Designing a minibinder against a viral short-chain dehydrogenase

The target is a short-chain dehydrogenase from Caudoviricetes, the tailed phages, and the sequence used here may be a single domain of it.

Target sequence: MDYYYNILITGCSSGLGEALFNEVWQHDHLNPFGHYRTEDGDPHALIGDITDSDFPEKLDNHIRENKIDCFINNAGVYEGDIIDTNLGSQIRMLQVVYKYFLENQKGRIININSIAGIYPSANESVYCASKFGLKGFSKSIQLEAVSTGIEITDVYLGGVQTRMTEDRNNYDQLMRVEDVAYQIIDLVNTKSYYVNEVTLRRRNNFNSNHIMYD

The site lies toward the start of the chain, where a helix, a short strand and neighbouring loops present a mix of aromatic, polar and acidic side chains. The binder is a helical miniprotein of 91 residues, initially with no reliable placement on the target.

Starting binder: MSEEEEIIKDMRDLRDLAKEVLENMEALREKEKREIKKILHEFYLAGEKMSGEIKKIFYRLIFLMANYVIEPTESNKEAAEEALEELEEIL

Modelled complex:
Amino acid sequence: MDYYYNILITGCSSGLGEALFNEVWQHDHLNPFGHYRTEDGDPHALIGDITDSDFPEKLDNHIRENKIDCFINNAGVYEGDIIDTNLGSQIRMLQVVYKYFLENQKGRIININSIAGIYPSANESVYCASKFGLKGFSKSIQLEAVSTGIEITDVYLGGVQTRMTEDRNNYDQLMRVEDVAYQIIDLVNTKSYYVNEVTLRRRNNFNSNHIMYD
Amino acid sequence: MSEEEEIIKDMRDLRDLAKEVLENMEALREKEKREIKKILHEFYLAGEKMSGEIKKIFYRLIFLMANYVIEPTESNKEAAEEALEELEEIL
């Protein structure tokens, strides 16, 4: 074994981020690095609130010190300052990470987005705006990444079984978080190609008179 | 077994694994290295019940051992050995 691959995941305290972190451990040449707002005890952890003005500098130091090869942009919220957290802060992080990978002429970015970034829903206008904005930003930097050795994957998720969704009427129909994590981490292991984008949806075995967007 | 006794057992088990790996890395095949990484993950999960300095020391050894298993350089070996000594001092 003469090669290894360091993966930084934002938002690892619970939900999909936690599942992604645990899934990385299952792969021989992958090494997990987690981001947490307040976690301690893990010497590899990146600690801080992504909305803090000094967080981009903390991120830059962390990815350089740990020679990060892949950044999984997962942190997000459904309430509060949705635009700053889900769009503004993520753009600032992606600019730091992209610049670092550009210096190395290699690297991988995986953006965890949502079906809400493709198809809008009523009563989620601010959330949808943040997810559409992230898609627009990502597509623009994908064009800039041509011939750089940087690969960017956009993952659009329907509903996932997490604490954030546990109160939904259709919770039992949502995707298991472990299954989603498995699929996302498997995207890192492709050999002769990379995945540009992928959409994951719950099983198509429920009654609906309309196209389902979650 | 009390929670304190379980923590001490987990620390001793990790120490024993780390000693075995550090002494025998050159003899390990790729399949065995994969199994060690999975065992380190089990220790990581066990460490979730720990707190304070004990947790920091426990996790440091886990991650530095994982680094060594993934990339067995002299530098990574020395880092893992230092972490092992730190764990042994609190046992």

Every structure and binding effect described here is computed, not measured. Each design is compared with the reference, meaning the best design so far. Substitutions are always in the binder, and the residues they contact belong to the target.

1. What does N67D do in the binder's third helix? Asn67 has no contacts to describe, since the starting complex is unresolved. Prediction: The substitution improves binding, and this design becomes the reference. Asp67 packs against the target's His44 and hydrogen-bonds to it. A carboxylate is a good partner for histidine, and this pairing may help settle the binder in one position.

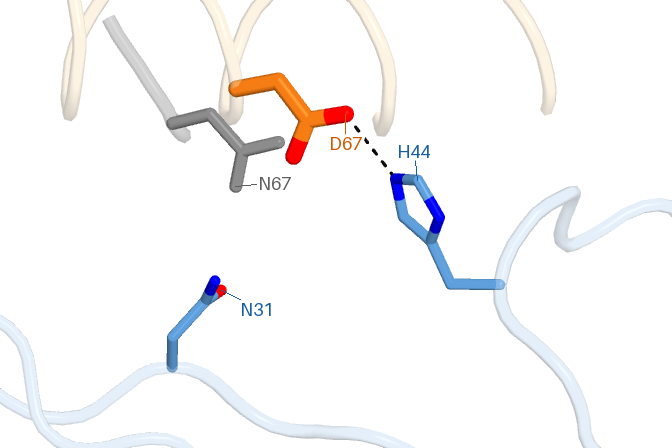
N67D near the target's Asn31 and His44, with the old side chain in gray, the new one in orange and target residues in blue. Here and below, any dashes link polar atoms that lie close in one sampled model; the description keeps to bonds found in a majority of the models.

2. How do Y44F and F63Y fare together? Binder Tyr44, in the second helix, rests on the target's Phe21, while Phe63, in the third, touches Phe21, Trp25, Asp42 and Pro43. Prediction: The pair is strongly deleterious and is dropped. The binder no longer docks convincingly. One ring loses a hydroxyl and the other gains one, which could be costly in a buried spot, but either change might be responsible.

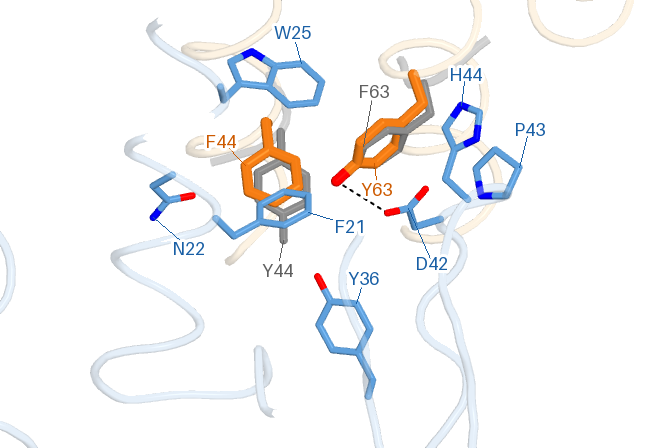
F63Y and Y44F with the target's Phe21, Trp25, Asp42 and Pro43.

3. What follows from K37I with I70Y? Binder Lys37, in the second helix, lies against Trp25 and hydrogen-bonds to the target backbone at His27, Asp28 and Leu30. Ile70, in the third, packs against Tyr4 and Asn31. Prediction: The design is inferior by the score, so the reference stays. Its placement becomes uncertain. Isoleucine cannot donate lysine's side-chain hydrogen bonds, a plausible cost, though tyrosine's bulk may matter too.

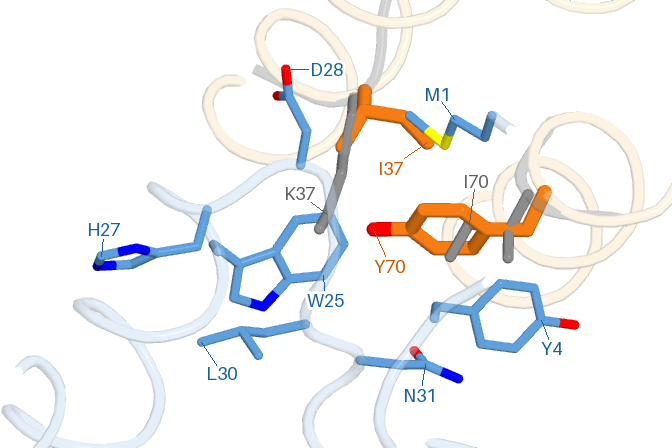
K37I and I70Y with the target's Tyr4, Trp25, His27, Asp28, Leu30 and Asn31.

4. What about two methionines, D67M and I70M? Binder Asp67 hydrogen-bonds to His44, and Ile70 sits against Tyr4 and Asn31. Prediction: The modelled interaction gets weaker, and neither substitution is kept. No dependable binding arrangement emerges. Giving up aspartate's bond to His44 is a likely contributor, although its effect cannot be separated from the change at position 70.

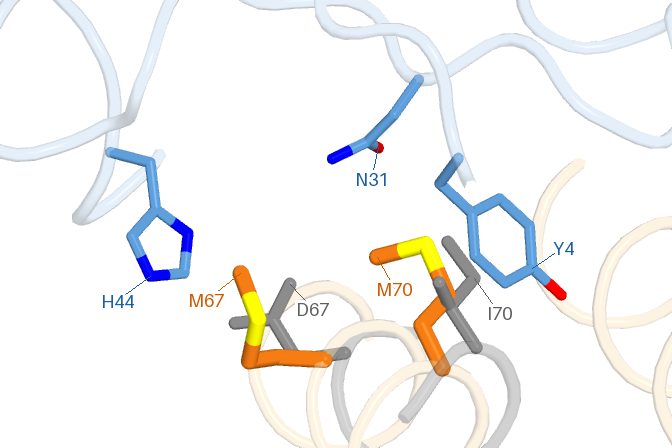
I70M and D67M with the target's Tyr4, Asn31 and His44.

5. What is the effect of L45F? Leu45, in the binder's second helix, only grazes the target's Asn22. Prediction: Phenylalanine impairs binding and is discarded. The model cannot place this binder with confidence. A larger ring might crowd the edge of the interface, but so faint an original contact explains little.

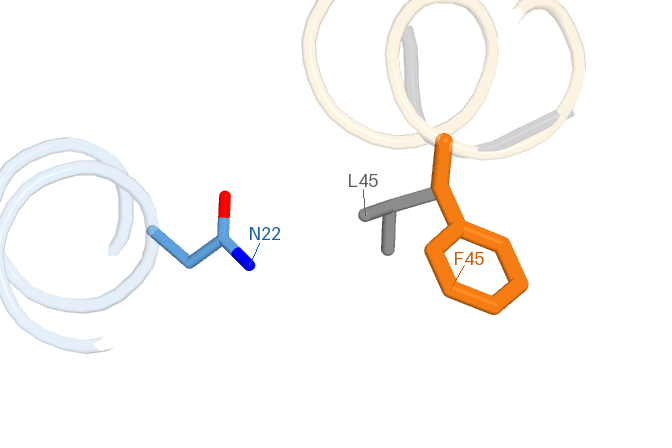
L45F beside the target's Asn22.

6. How does I70Q compare? Binder Ile70 offers a purely nonpolar surface to Tyr4 and Asn31. Prediction: This design is superior by the score and takes over as the reference. Gln70 still packs against Tyr4 and now hydrogen-bonds to Asn31, so it probably suits a spot that is part aromatic and part polar. Nearby, binder Tyr44 and Ile62 come into contact with the target's Trp25 as Leu40 eases away.

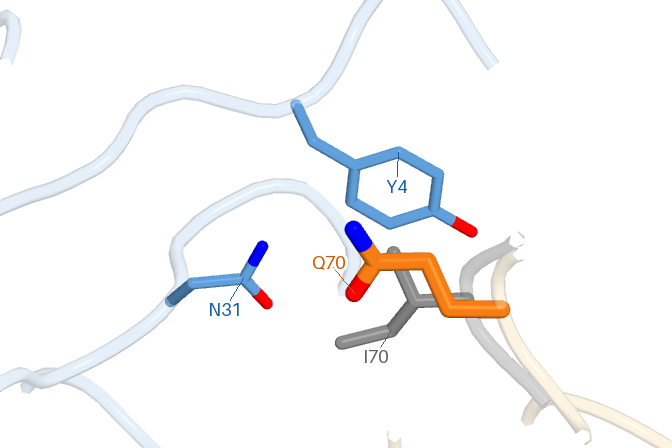
I70Q with the target's Tyr4 and Asn31.

7. What happens with L40I and L64Y? Binder Leu40, in the second helix, just brushes Trp25, and Leu64, in the third, packs against Pro43. Prediction: The combination is neutral, leaving the reference unchanged. Ile40 remains marginal, while Tyr64 reaches His44 as well as Pro43. Either the extra contact is worth little here, or the two substitutions offset each other.

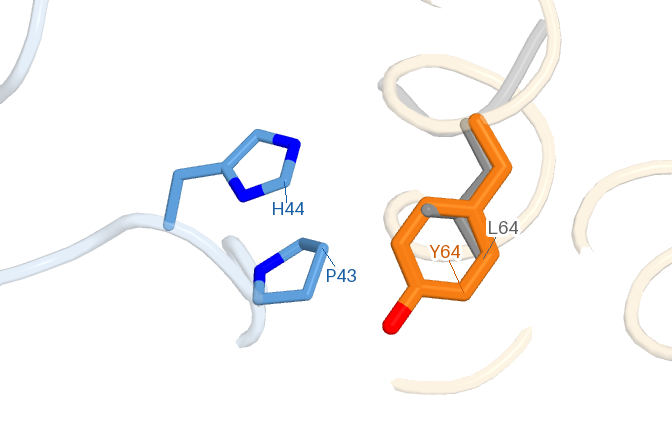
L64Y with the target's Pro43 and His44.

8. What does F63I change? The ring of binder Phe63 spans the target's Phe21, Trp25, Asp42 and Pro43. Prediction: Binding is impaired, so phenylalanine stays. Ile63 keeps most of these neighbours and picks up His44, but it loses Phe21. A shorter, branched side chain seems less able to bridge the target's helix and loop.

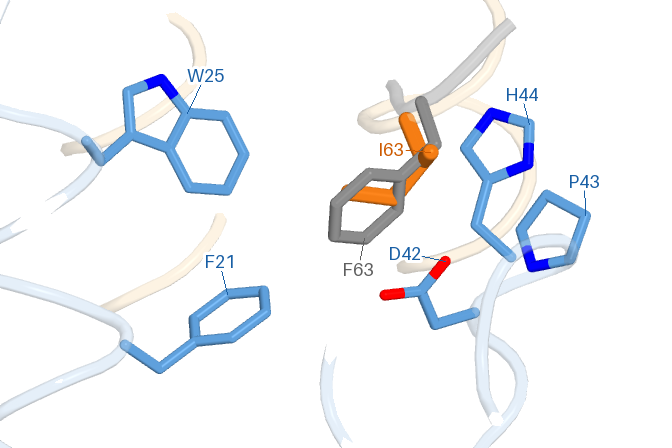
F63I among the target's Phe21, Trp25, Asp42, Pro43 and His44.

9. How does the interface respond to H41M? His41, in the binder's second helix, hydrogen-bonds to Asn22 and Gln26 and packs against Asn22 and Trp25. Prediction: The substitution is deleterious and is not carried forward. Met41 retains the packing, but the hydrogen bonds go, and with them all contact with Gln26. It also replaces a flat ring with a flexible chain, so shape could matter as much as polarity.

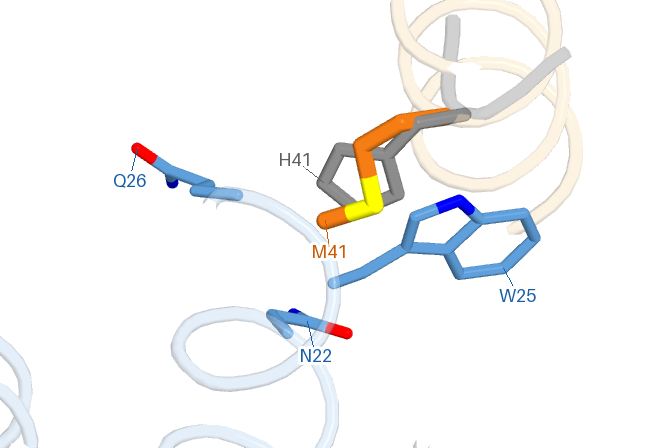
H41M with the target's Asn22, Trp25 and Gln26.

10. What comes of the charge reversal E48K? Glu48, in the binder's second helix, sits close to the target's Glu18, which is also negative. Prediction: The modelled interaction gets stronger, making this the new reference. Lys48 forms a salt bridge with Glu18. The likely reason is that one substitution both removes a repulsion and adds an attraction.

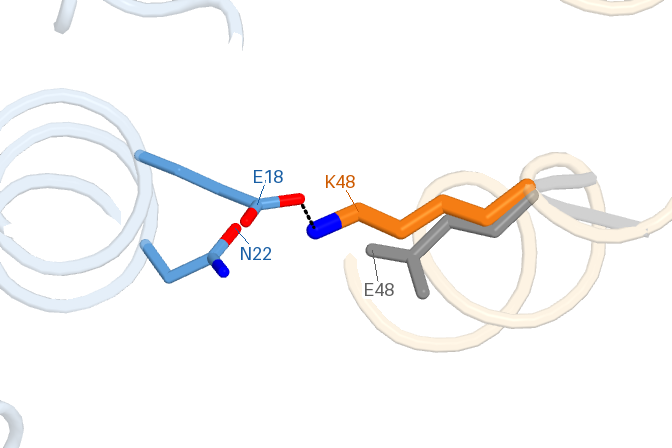
E48K near the target's Glu18 and Asn22.

11. How does K37R fare alongside L64Y? In the current reference, binder Lys37 has a backbone hydrogen bond with Trp25, and Leu64 touches Pro43. Prediction: The pair is beneficial, and both enter the reference. Arg37 keeps that bond, packs against Trp25, and hydrogen-bonds to Asn31 and the backbone of Trp25, His27 and Leu30. Binder Tyr64 and Phe63 both reach His44, while Lys56 leaves Gly41. Arginine's multiple donors suit backbone carbonyls, and L64Y was part of a neutral pair in design 7, which hints at arginine as the source of the gain without isolating it.

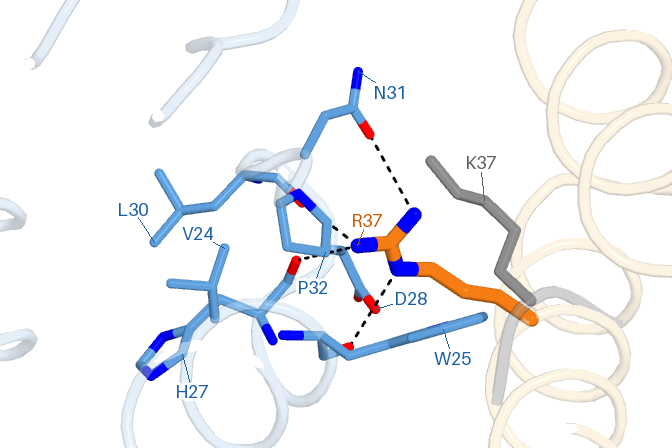
K37R with the target's Trp25, His27, Leu30 and Asn31.

12. What do E42Q and Q70L do together? Glu42, in the binder's second helix, has no lasting target contact, whereas Gln70 packs against Tyr4 and hydrogen-bonds to Asn31. Prediction: The design is inferior by the score and is set aside. Gln42 likewise stays clear of the target, and Leu70 keeps only Tyr4. Binder Arg37 and Tyr44 also lose contacts with Trp25. The missing bond to Asn31 is a reasonable suspect, though this pair cannot establish that.

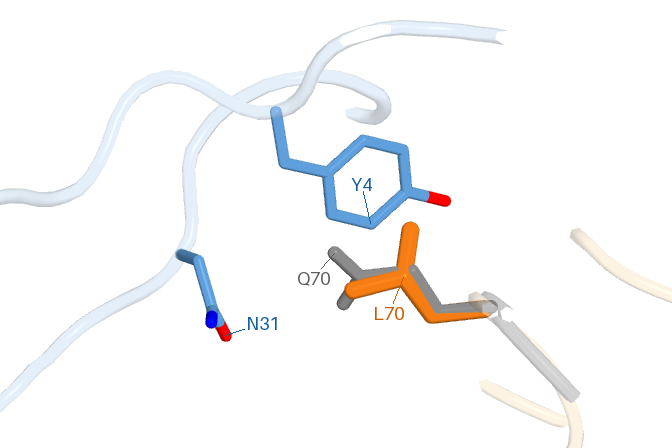
Q70L with the target's Tyr4 and Asn31.

13. What is the result of Y59K? Tyr59, in the binder's third helix, lies over Gly41 in an acidic target loop. Prediction: The modelled interaction weakens, and tyrosine is retained. Lys59 still touches Gly41 and adds a salt bridge and a hydrogen bond with Asp40, while binder Lys56 regains Gly41. However, binder Phe63 and Tyr64 both lose His44. The new charge pair may come at the expense of more useful packing farther along the helix.

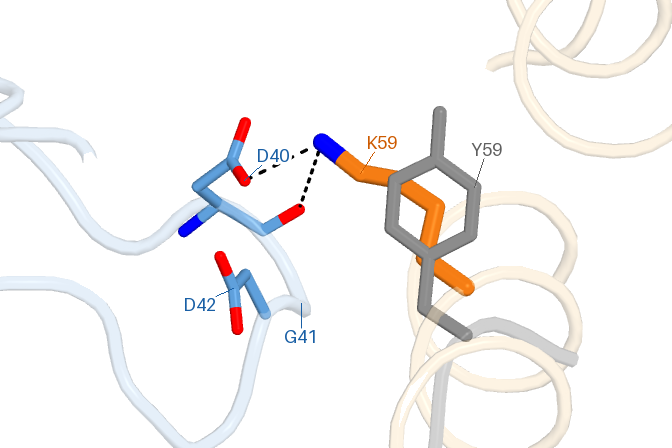
Y59K with the target's Asp40, Gly41 and Asp42.

14. What does Q70L do on its own? Binder Gln70 again starts out against Tyr4 and bonded to Asn31. Prediction: Leucine impairs binding, so the reference holds. Leu70 packs against Tyr4 but cannot hydrogen-bond to Asn31, and binder Arg37 loses its bond to the His27 backbone. Together with design 6, this suggests that glutamine's amide offers something a nonpolar side chain of similar size does not.

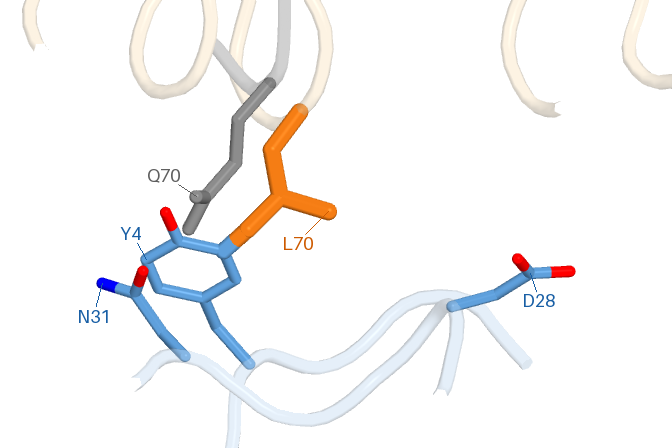
Q70L with the target's Tyr4, Asp28 and Asn31.

15. How do H41F and R60K compare with the reference? Binder His41 packs against Asn22 and Trp25 and hydrogen-bonds to Asn22 and Gln26. Arg60, in the third helix, only skims Pro43. Prediction: The design is superior by the score, and both substitutions are carried forward. Phe41 packs against Asn22, Trp25 and Gln26, while Lys60 stays peripheral. Given methionine's result, a flat ring reaching Gln26 may count for more than histidine's hydrogen bonds, although R60K could share the credit.

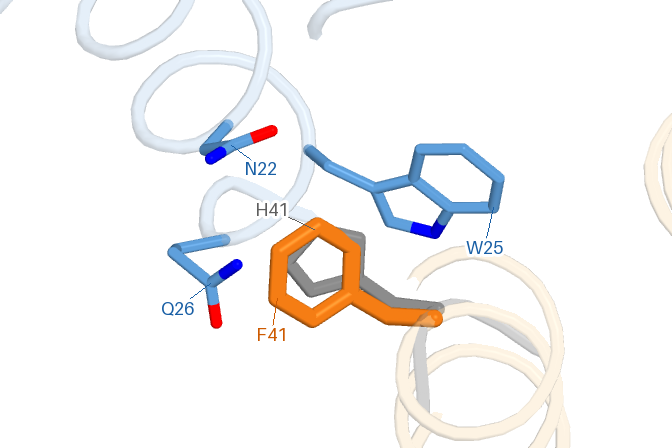
H41F with the target's Asn22, Trp25 and Gln26.

16. What happens with F63A? Binder Phe63 now contacts Phe21, Trp25, Asp42, Pro43 and His44. Prediction: The modelled interaction gets much weaker, and the substitution is rejected. Ala63 reaches only Pro43, and binder Arg37 and Tyr44 each lose a contact with Trp25. New packing by binder Leu40 on Trp25 and Glu71 on Met1 does not compensate. Removing the ring probably hollows out the centre of the interface.

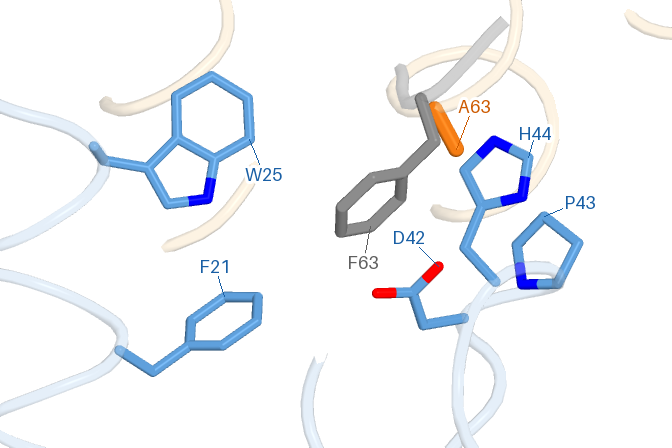
F63A among the target's Phe21, Trp25, Asp42, Pro43 and His44.

17. What is the effect of K55Q? Lys55, in the binder's third helix, makes only glancing contact with the target's Asp40. Prediction: The change is deleterious, and lysine stays. Gln55 has no persistent partner, although binder Lys56 gains a salt bridge with Glu39. Less positive charge near an acidic loop might be the cause, but the contacts give no clear explanation.

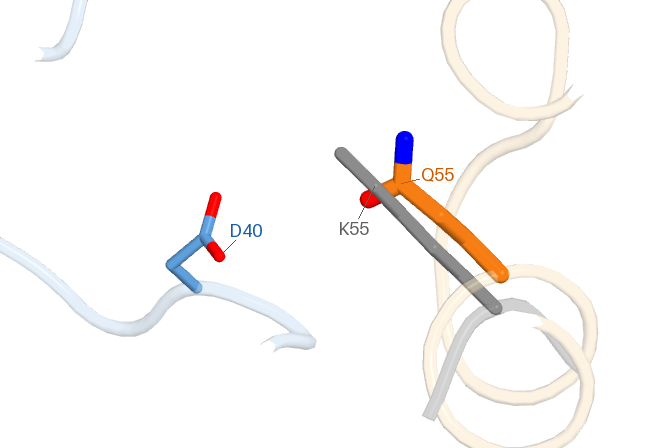
K55Q near the target's Asp40.

18. What do F41L and K48R do as a pair? Binder Phe41 covers Asn22, Trp25 and Gln26, and Lys48 forms a salt bridge with Glu18. Prediction: Together they impair binding, and the reference is unchanged. Arg48 keeps the bridge, packs against Glu18 and adds a hydrogen bond to Asn22, whereas Leu41 touches only Trp25. The lost ring looks the likelier cause, though neither substitution is tested alone.

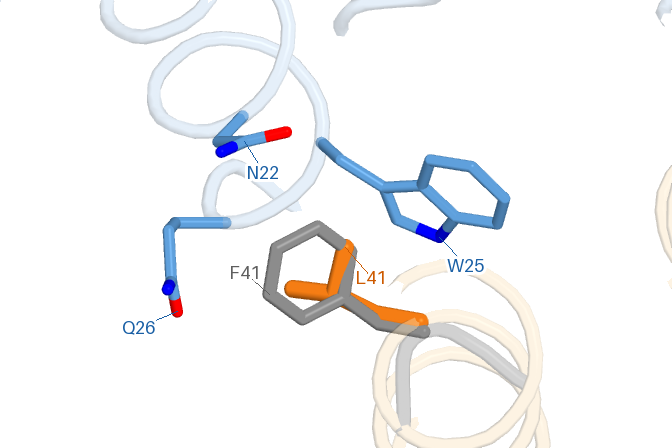
F41L with the target's Asn22, Trp25 and Gln26.

The best overall is design 15, which carries K37R, H41F, E48K, R60K, L64Y, N67D and I70Q. It is far superior to the start by the score, and its interface is predicted with confidence.

Final binder: MSEEEEIIKDMRDLRDLAKEVLENMEALREKEKREIRKILFEFYLAGKKMSGEIKKIFYKLIFYMADYVQEPTESNKEAAEEALEELEEIL

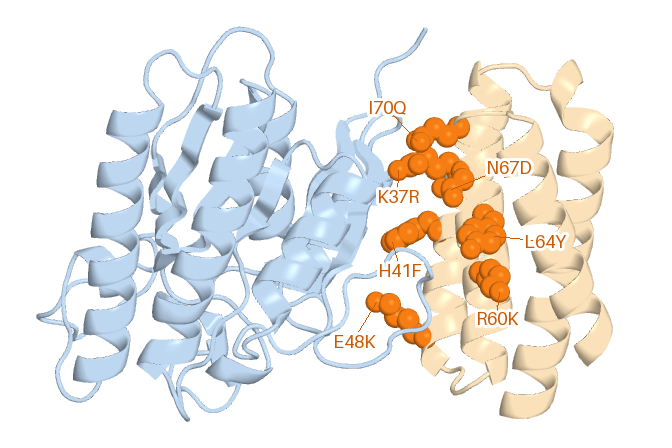
The whole final complex, with the target in pale blue, the binder in pale orange and side chains that differ from the start as orange spheres.

What does this target want from a binder? The predictions favor an aromatic centre around the target's Trp25, which binder Arg37, Phe41, Tyr44, Ile62 and Phe63 all touch. Phenylalanine at 63 has the clearest support, linking the target's helix to its Asp42–His44 loop. A flat ring also appears preferable at 41, and tyrosines at 59 and 64 cover the loop, though the separate value of Tyr64 is unproven.

Around that centre, the predictions favor matched polar partners: a long, positive hydrogen-bond donor at 37 for the target backbone, lysine at 48 for Glu18, aspartate at 67 for His44, and glutamine at 70 for Tyr4 and Asn31. Binder Arg34 adds a salt bridge with Asp28, and Lys55 seems worth keeping near the acidic loop.

The predictions argue against shrinking position 63, replacing the ring at 41 with an aliphatic chain, or putting an acid at 48, phenylalanine at 45, or isoleucine or leucine at 70. They also disfavor combining Y44F with F63Y, and trading Tyr59 for lysine, which shows that a new salt bridge need not make a better design.